Nanobody Replacements Against the Sulfur Carrier Protein ThiS

The target is ThiS, a bacterial sulfur carrier protein, with this sequence: MRRGRRRVGAVIKIVVNGKDTEIEGFQSVFGLLDCLNINPLQVAVAINGEVLPRDSWAQTEIRAGDTLEIVRAVGGG
The starting nanobody, which is the first baseline, has this sequence: QVKLQQSGGGLVQPGGSLRLSCAASESDSIGIGMGWYRQAPGNQRELVATISFLGRTKYADSVKGRFTISRDNAKNTVYLQMNNLEPGDTAVYYCNLKGNGIGDDPEEYWGQGTQVTVSS
Every structure and every binding outcome here is computed, not measured, and any of them may be mistaken.

How would binding to the target shift if the binder took on valine in place of Arg56, in its second binding loop (CDR2), counting straight along the chain? Result: It would probably weaken, so the baseline stays as it is. In the baseline, the binder's Arg56 forms a salt bridge with the target's Asp34. With valine, the model finds no placement it can trust, so the new contacts are unknown. A likely reason is that valine is uncharged and cannot form a salt bridge with that acid.

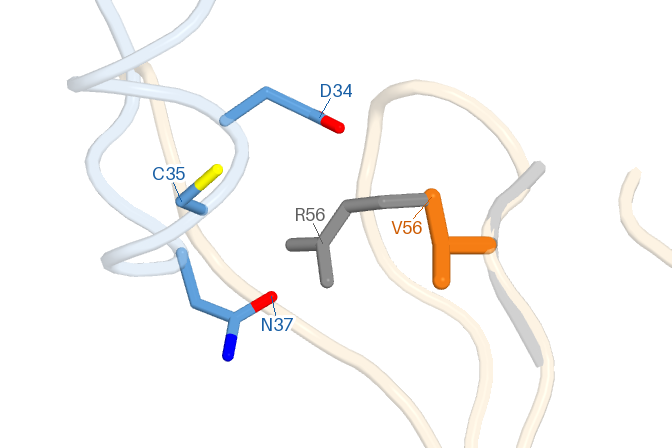
Valine in place of the binder's Arg56, laid onto the earlier pose, with the old side chain gray, the new one orange, and the target's Asp34, Cys35 and Asn37 blue. Dashes in these pictures mark polar contacts in a single prediction; a bond that most other predictions lack is treated as absent in the text.

If the binder carried phenylalanine in place of Ile32, in the first binding loop (CDR1), would its binding to the target get stronger? Result: No, the prediction is that it would weaken instead, and Ile32 stays. That isoleucine lies against the target's Asn37, Ile38 and Asn39, and its backbone hydrogen-bonds with the backbone of Asn37. The phenylalanine version gives no dependable pose. Phenylalanine is the larger side chain, and the extra bulk may not fit here.

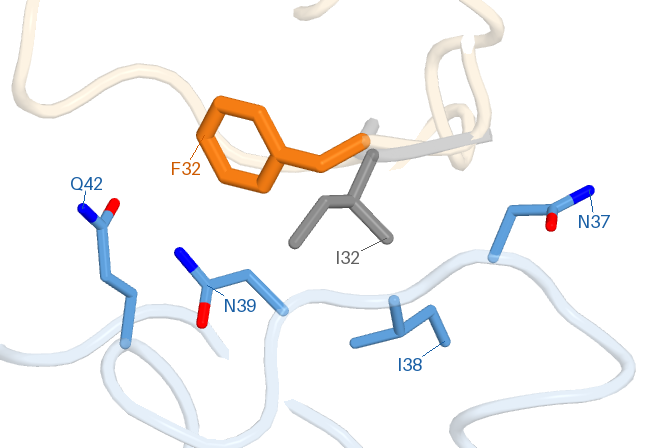
Phenylalanine in place of the binder's Ile32, near the target's Asn37, Ile38, Asn39 and Gln42.

Back to CDR2: how would lysine in place of Arg56 change the interaction with the target? Result: It would weaken it, by the model's estimate, and the baseline keeps its arginine. Lysine is also positively charged, yet the salt bridge to the target's Asp34 is not recovered in any reliable pose. Positive charge alone therefore seems not to be enough. Arginine's charged group is larger and has more N–H groups to offer, which may be what this spot rewards.

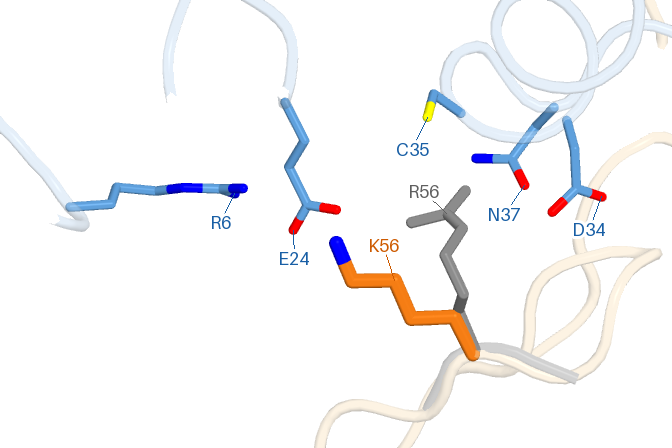
Lysine in place of the binder's Arg56, laid onto the earlier pose, with the target's Arg6, Glu24, Asp34, Cys35 and Asn37.

What's the effect of proline in place of Ile32 on binding to the target? Result: Negative, as predicted, and Ile32 remains in the baseline. The residue being replaced pairs backbone to backbone with the target's Asn37 and rests on Asn37, Ile38 and Asn39. No trustworthy arrangement emerges with proline. Proline has no backbone N–H and stiffens the chain, so it may disturb a stretch that relies on its backbone.

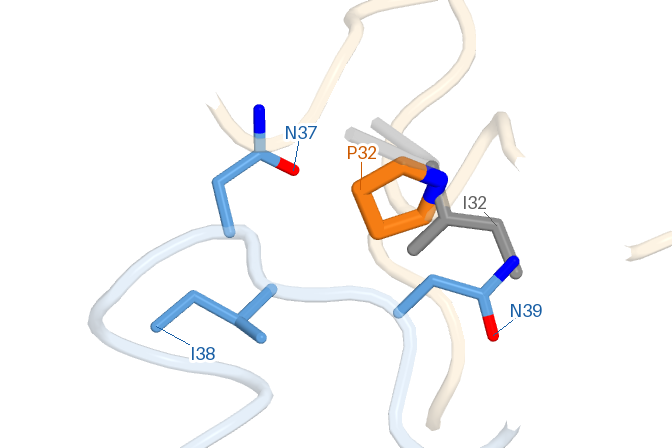
Proline in place of the binder's Ile32, near the target's Asn37, Ile38 and Asn39.

How would binding to the target shift if the binder took on tyrosine in place of Ile30, also in CDR1? Result: It would likely weaken, and the replacement is not kept. In the baseline, the binder's Ile30 pairs through its backbone with the target's Asn39 and packs against Arg72. With tyrosine, the model cannot settle on a pose, so the fate of those contacts is unclear. The likeliest inference is size: an aromatic ring is bulkier than isoleucine's side chain.

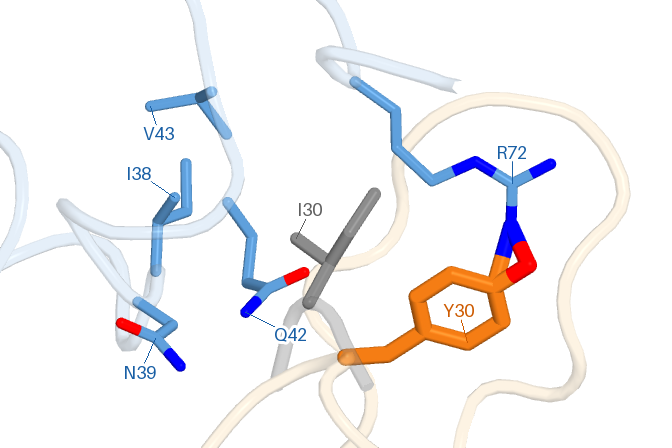
Tyrosine in place of the binder's Ile30, near the target's Ile38, Asn39, Gln42, Val43 and Arg72.

If the binder carried arginine in place of Asn100, in the third binding loop (CDR3), would its binding to the target get stronger? Result: No, it is expected to weaken, and Asn100 stays. The asparagine sits against the target's Ile38, a greasy residue. Arginine yields no confident placement there. It is much longer than asparagine, and that added size may be hard to accommodate.

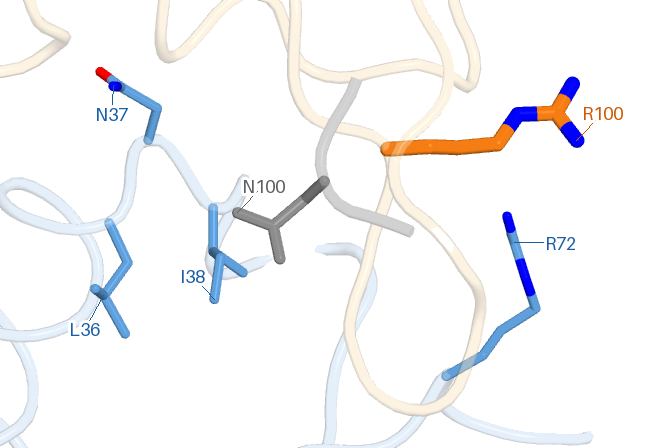
Arginine in place of the binder's Asn100, laid onto the earlier pose, with the target's Leu36, Asn37, Ile38 and Arg72.

Position 32 again: how would alanine in place of Ile32 change the interaction with the target? Result: It would strengthen it, according to the prediction, and Ala32 joins the baseline. The backbone pairing with the target's Asn37 survives, and the smaller side chain still rests on Ile38 and Asn39, though no longer on Asn37. Elsewhere, the backbones of the binder's Ser27 and Gly99 gain hydrogen bonds to the target's Gln42 and Asn37. A smaller side chain may let the loop sit more comfortably.

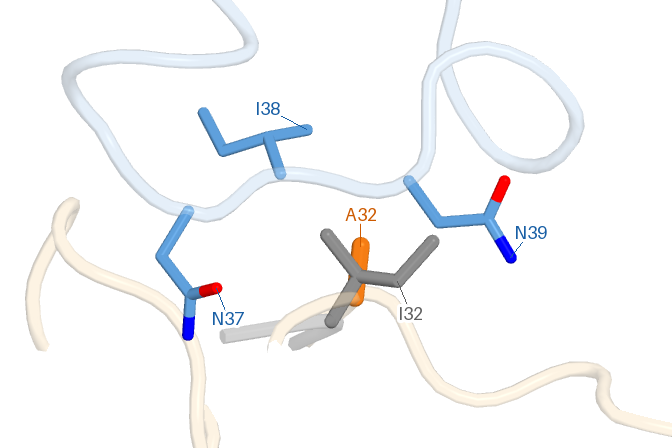
Alanine in place of the binder's Ile32, near the target's Asn37, Ile38 and Asn39.

What's the effect of glutamate in place of Lys98, in CDR3, on binding to the target? Result: Negative, in the model's view, so Lys98 is retained. The replacement turns a positive charge into a negative one. Yet the lysine only grazes the target's Asn37, and the glutamate version has no reliable pose to compare. The contacts do not explain this result.

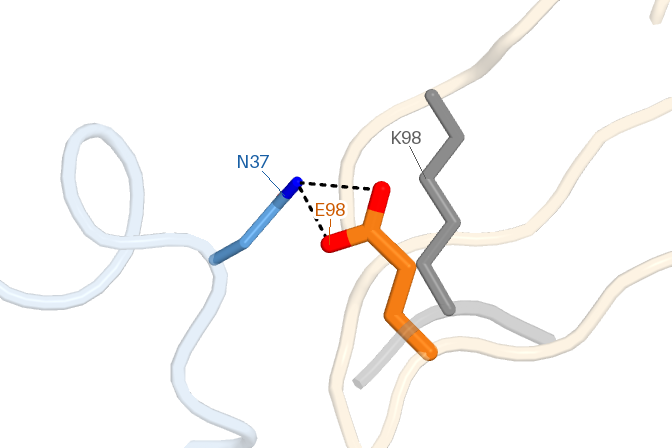
Glutamate in place of the binder's Lys98, near the target's Asn37.

How would binding to the target shift if the binder took on proline in place of Gly101, in CDR3? Result: It would probably strengthen, and Pro101 is carried forward in the baseline. There is a price: Gly101 pairs backbone to backbone with the target's Leu36, and that bond goes. In return, the proline lies against the target's Ile38. Glycine has no side chain to offer, so the new nonpolar contact may more than repay the loss.

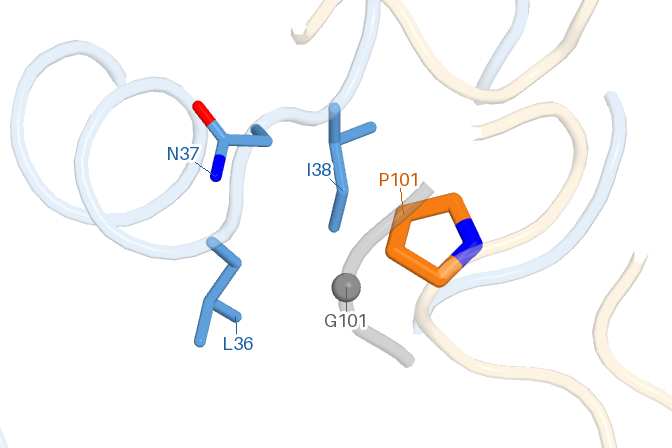
Proline in place of the binder's Gly101, near the target's Leu36, Asn37 and Ile38.

Now two replacements at once in CDR3. If the binder carried arginine in place of Gly99 and valine in place of Ile102, would its binding to the target get stronger? Result: Yes, it is predicted to get stronger, and both enter the baseline. The whole pose shifts. Val102 keeps the target's Ile38 and Ile70, adds Val43 and Val71, and gains a backbone hydrogen bond to Arg72, while Arg99 merely brushes Asn37. The binder's Ile30 now packs on the target's Asn39 and Leu41, and Arg56 hydrogen-bonds to Gln27. Lost are backbone bonds from Asp28 to Arg72 and between Ala32 and Asn37, plus Phe53's packing on Pro40. The wider nonpolar contact may help, but the two replacements are never separated, so neither earns the credit.

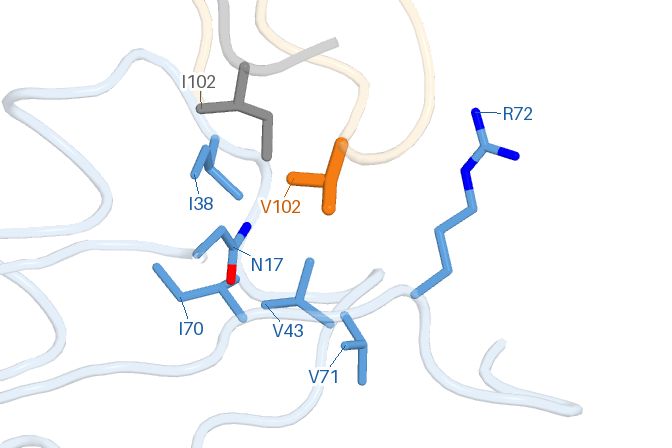
Valine in place of the binder's Ile102, with the old binder laid onto the new pose, near the target's Asn17, Ile38, Val43, Ile70, Val71 and Arg72.

Another pair: how would serine in place of Gly31, in CDR1, together with phenylalanine in place of Asp104, in CDR3, change the interaction with the target? Result: It would weaken it greatly, by prediction, and neither is kept. Ser31 does gain something, a side-chain hydrogen bond to the backbone of the target's Ile38 and packing on Asn39. The binder's Asn100 also gains a side-chain bond to the backbone of Leu36. But Asp104's salt bridge with the target's Arg72 gives way to simple packing by Phe104, and Ile30 loses its hold on Asn39 and Leu41. Losing an attraction between opposite charges is a plausible cause, though the pair cannot be untangled.

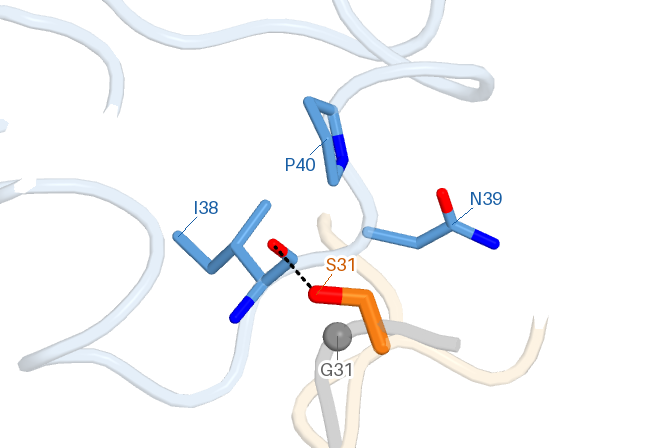
Serine in place of the binder's Gly31, near the target's Ile38, Asn39 and Pro40.

What's the effect of tyrosine in place of Asn100 on binding to the target? Result: Negative, and strongly so in the prediction; Asn100 stays. Surprisingly, the direct contacts persist: residue 100 still pairs through its backbone with the target's Asn37 and still packs on Ile38. Pro101 does lose a backbone hydrogen bond to the target's Arg72, while Arg56 moves away from the like-charged Arg6. Tyrosine's bulk may be a strain, but these contacts do not account for so large a drop.

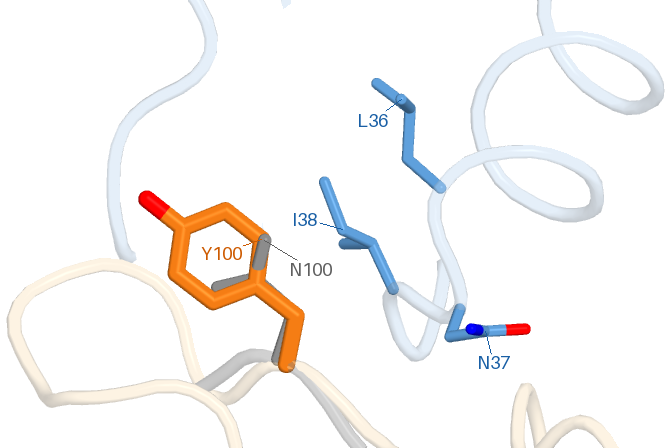
Tyrosine in place of the binder's Asn100, near the target's Leu36, Asn37 and Ile38.

How would binding to the target shift if the binder took on glycine in place of Ser52, in CDR2? Result: It would likely weaken by a wide margin, so Ser52 holds its place. The serine hydrogen-bonds to the target's Asp34, and the glycine version has no dependable pose. Glycine carries no side chain, so it cannot supply the hydroxyl that serine brings to this acid.

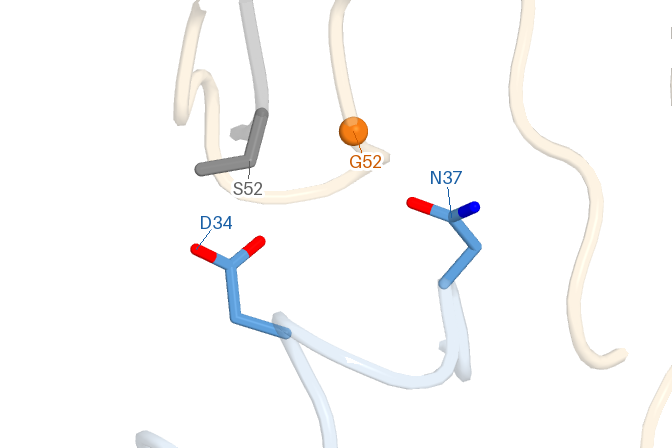
Glycine in place of the binder's Ser52, near the target's Asp34 and Asn37.

If the binder carried glutamine in place of Gly31 and histidine in place of Arg56, would its binding to the target get stronger? Result: No, it would be expected to weaken, and the baseline keeps both original residues. Gln31 packs on the target's Asn39, but His56 only skims Gln27 and Asp34, where Arg56 had a hydrogen bond to Gln27. The binder's Ile30 also loses its packing on Asn39 and Leu41. Histidine is smaller than arginine and often uncharged, which may explain part of the loss, though the two replacements came together.

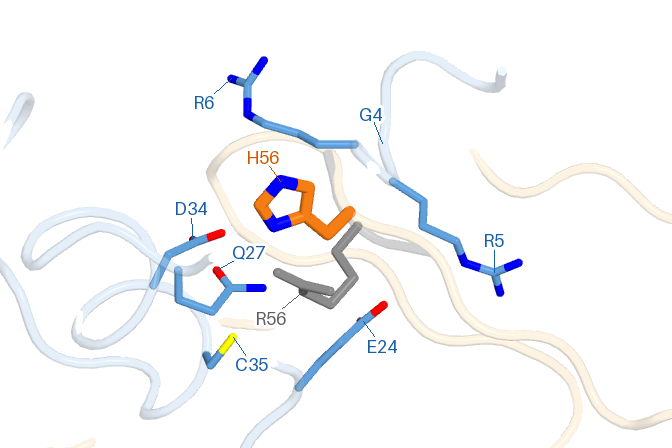
Histidine in place of the binder's Arg56, near the target's Gly4, Arg5, Arg6, Glu24, Gln27, Asp34 and Cys35.

Glycine removes the hydroxyl at position 52; tyrosine keeps one, on a much larger side chain. How would tyrosine in place of Ser52 change the interaction with the target? Result: It would weaken it severely, the model suggests, and Ser52 stays again. The serine's bond to the target's Asp34 is not seen in any trustworthy new pose. Having a hydroxyl is apparently not sufficient, and the large ring may simply be too big here.

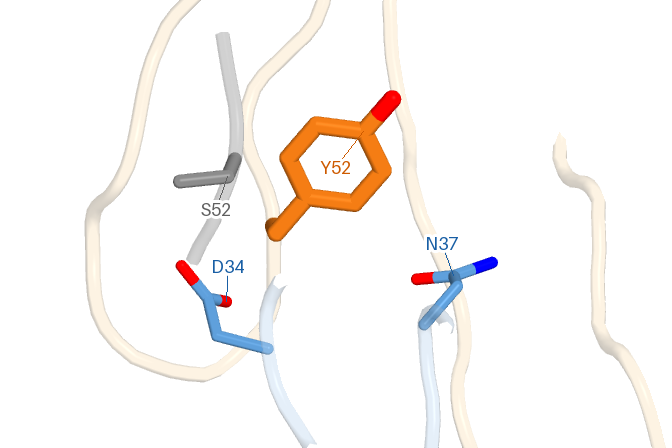
Tyrosine in place of the binder's Ser52, near the target's Asp34 and Asn37.

What's the effect of phenylalanine in place of Ile30 on binding to the target? Result: Negative, as computed, and Ile30 is retained. On paper the ring does well: it keeps the target's Asn39 and Leu41 and adds Pro40, while the binder's Asn100 gains a side-chain bond to the backbone of Leu36. Against that, Pro101 loses its backbone bond to Arg72. As with tyrosine here, aromatic bulk may cost more than it brings.

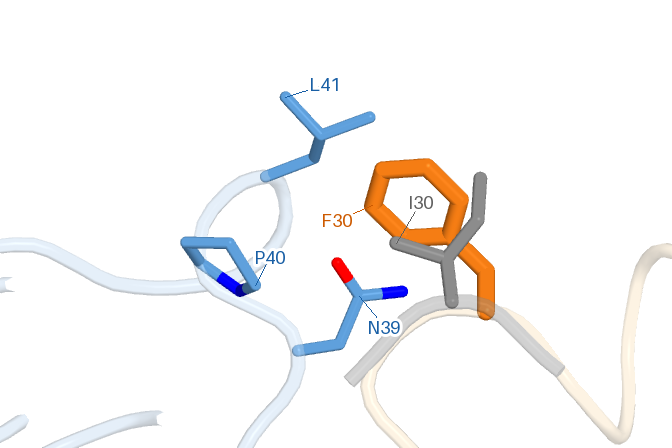
Phenylalanine in place of the binder's Ile30, near the target's Asn39, Pro40 and Leu41.

How would binding to the target shift if the binder took on leucine in place of Gly33, in CDR1? Result: It would probably strengthen, and Leu33 enters the baseline. The contacts seem to point the other way: Gly33's backbone hydrogen bond to the target's Asn37 disappears, and the leucine hardly meets that residue. Nothing at the interface explains the gain, so its cause stays open.

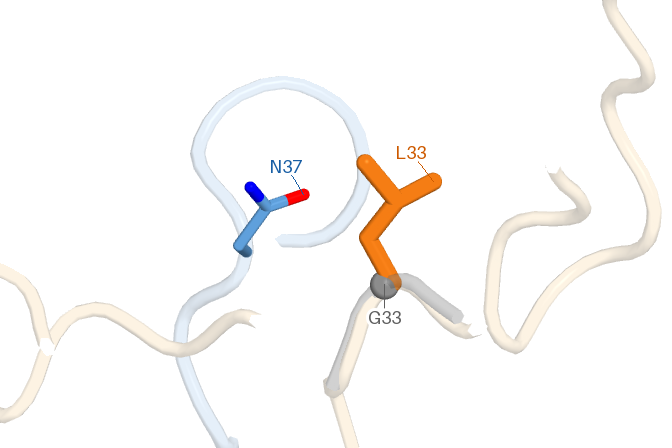
Leucine in place of the binder's Gly33, near the target's Asn37.

That last baseline is the best design overall, predicted to bind far better than the starting one. It carries Ala32, Leu33, Arg99, Pro101 and Val102.
The final sequence is: QVKLQQSGGGLVQPGGSLRLSCAASESDSIGALMGWYRQAPGNQRELVATISFLGRTKYADSVKGRFTISRDNAKNTVYLQMNNLEPGDTAVYYCNLKRNPVGDDPEEYWGQGTQVTVSS

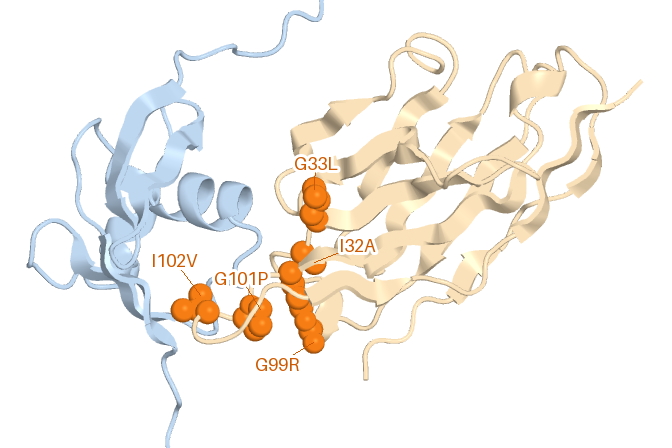
The whole final complex, with the target pale blue, the binder pale orange, and the side chains that differ from the start shown as orange spheres.

So what does this target seem to want from a binder? First, the predictions favor a precise polar grip on the target's Asp34. Arginine at position 56 suits it, reaching Gln27 as well; valine and lysine each do worse, and so does histidine, though it was tried only alongside Gln31. Position 52 wants a small side chain with a hydroxyl, since both glycine and tyrosine cost a great deal. The backbones of Phe53 and Leu54 also bond to Asp34, but neither residue was tested.

Second, they favor compact side chains along the target's stretch from Asn37 to Leu41. Isoleucine is preferred to either aromatic at position 30, alanine to isoleucine, phenylalanine or proline at 32, and asparagine to arginine or tyrosine at 100. Proline at 101 helps by itself, and so does leucine at 33, for reasons the contacts do not show.

Third, valine at 102 covers the nonpolar patch of Ile38, Val43, Ile70 and Val71, though its benefit cannot be separated from that of Arg99. An acid at 104 pairs with the target's Arg72 and looks worth keeping, with the caution that its loss was tested only together with a change at 31.

What to avoid, then, is extra bulk at 30, 32, 52 and 100, a lost or altered positive group at 56, and a reversed charge at 98. Replacing Gly31 also looks unpromising, but it was never tried alone.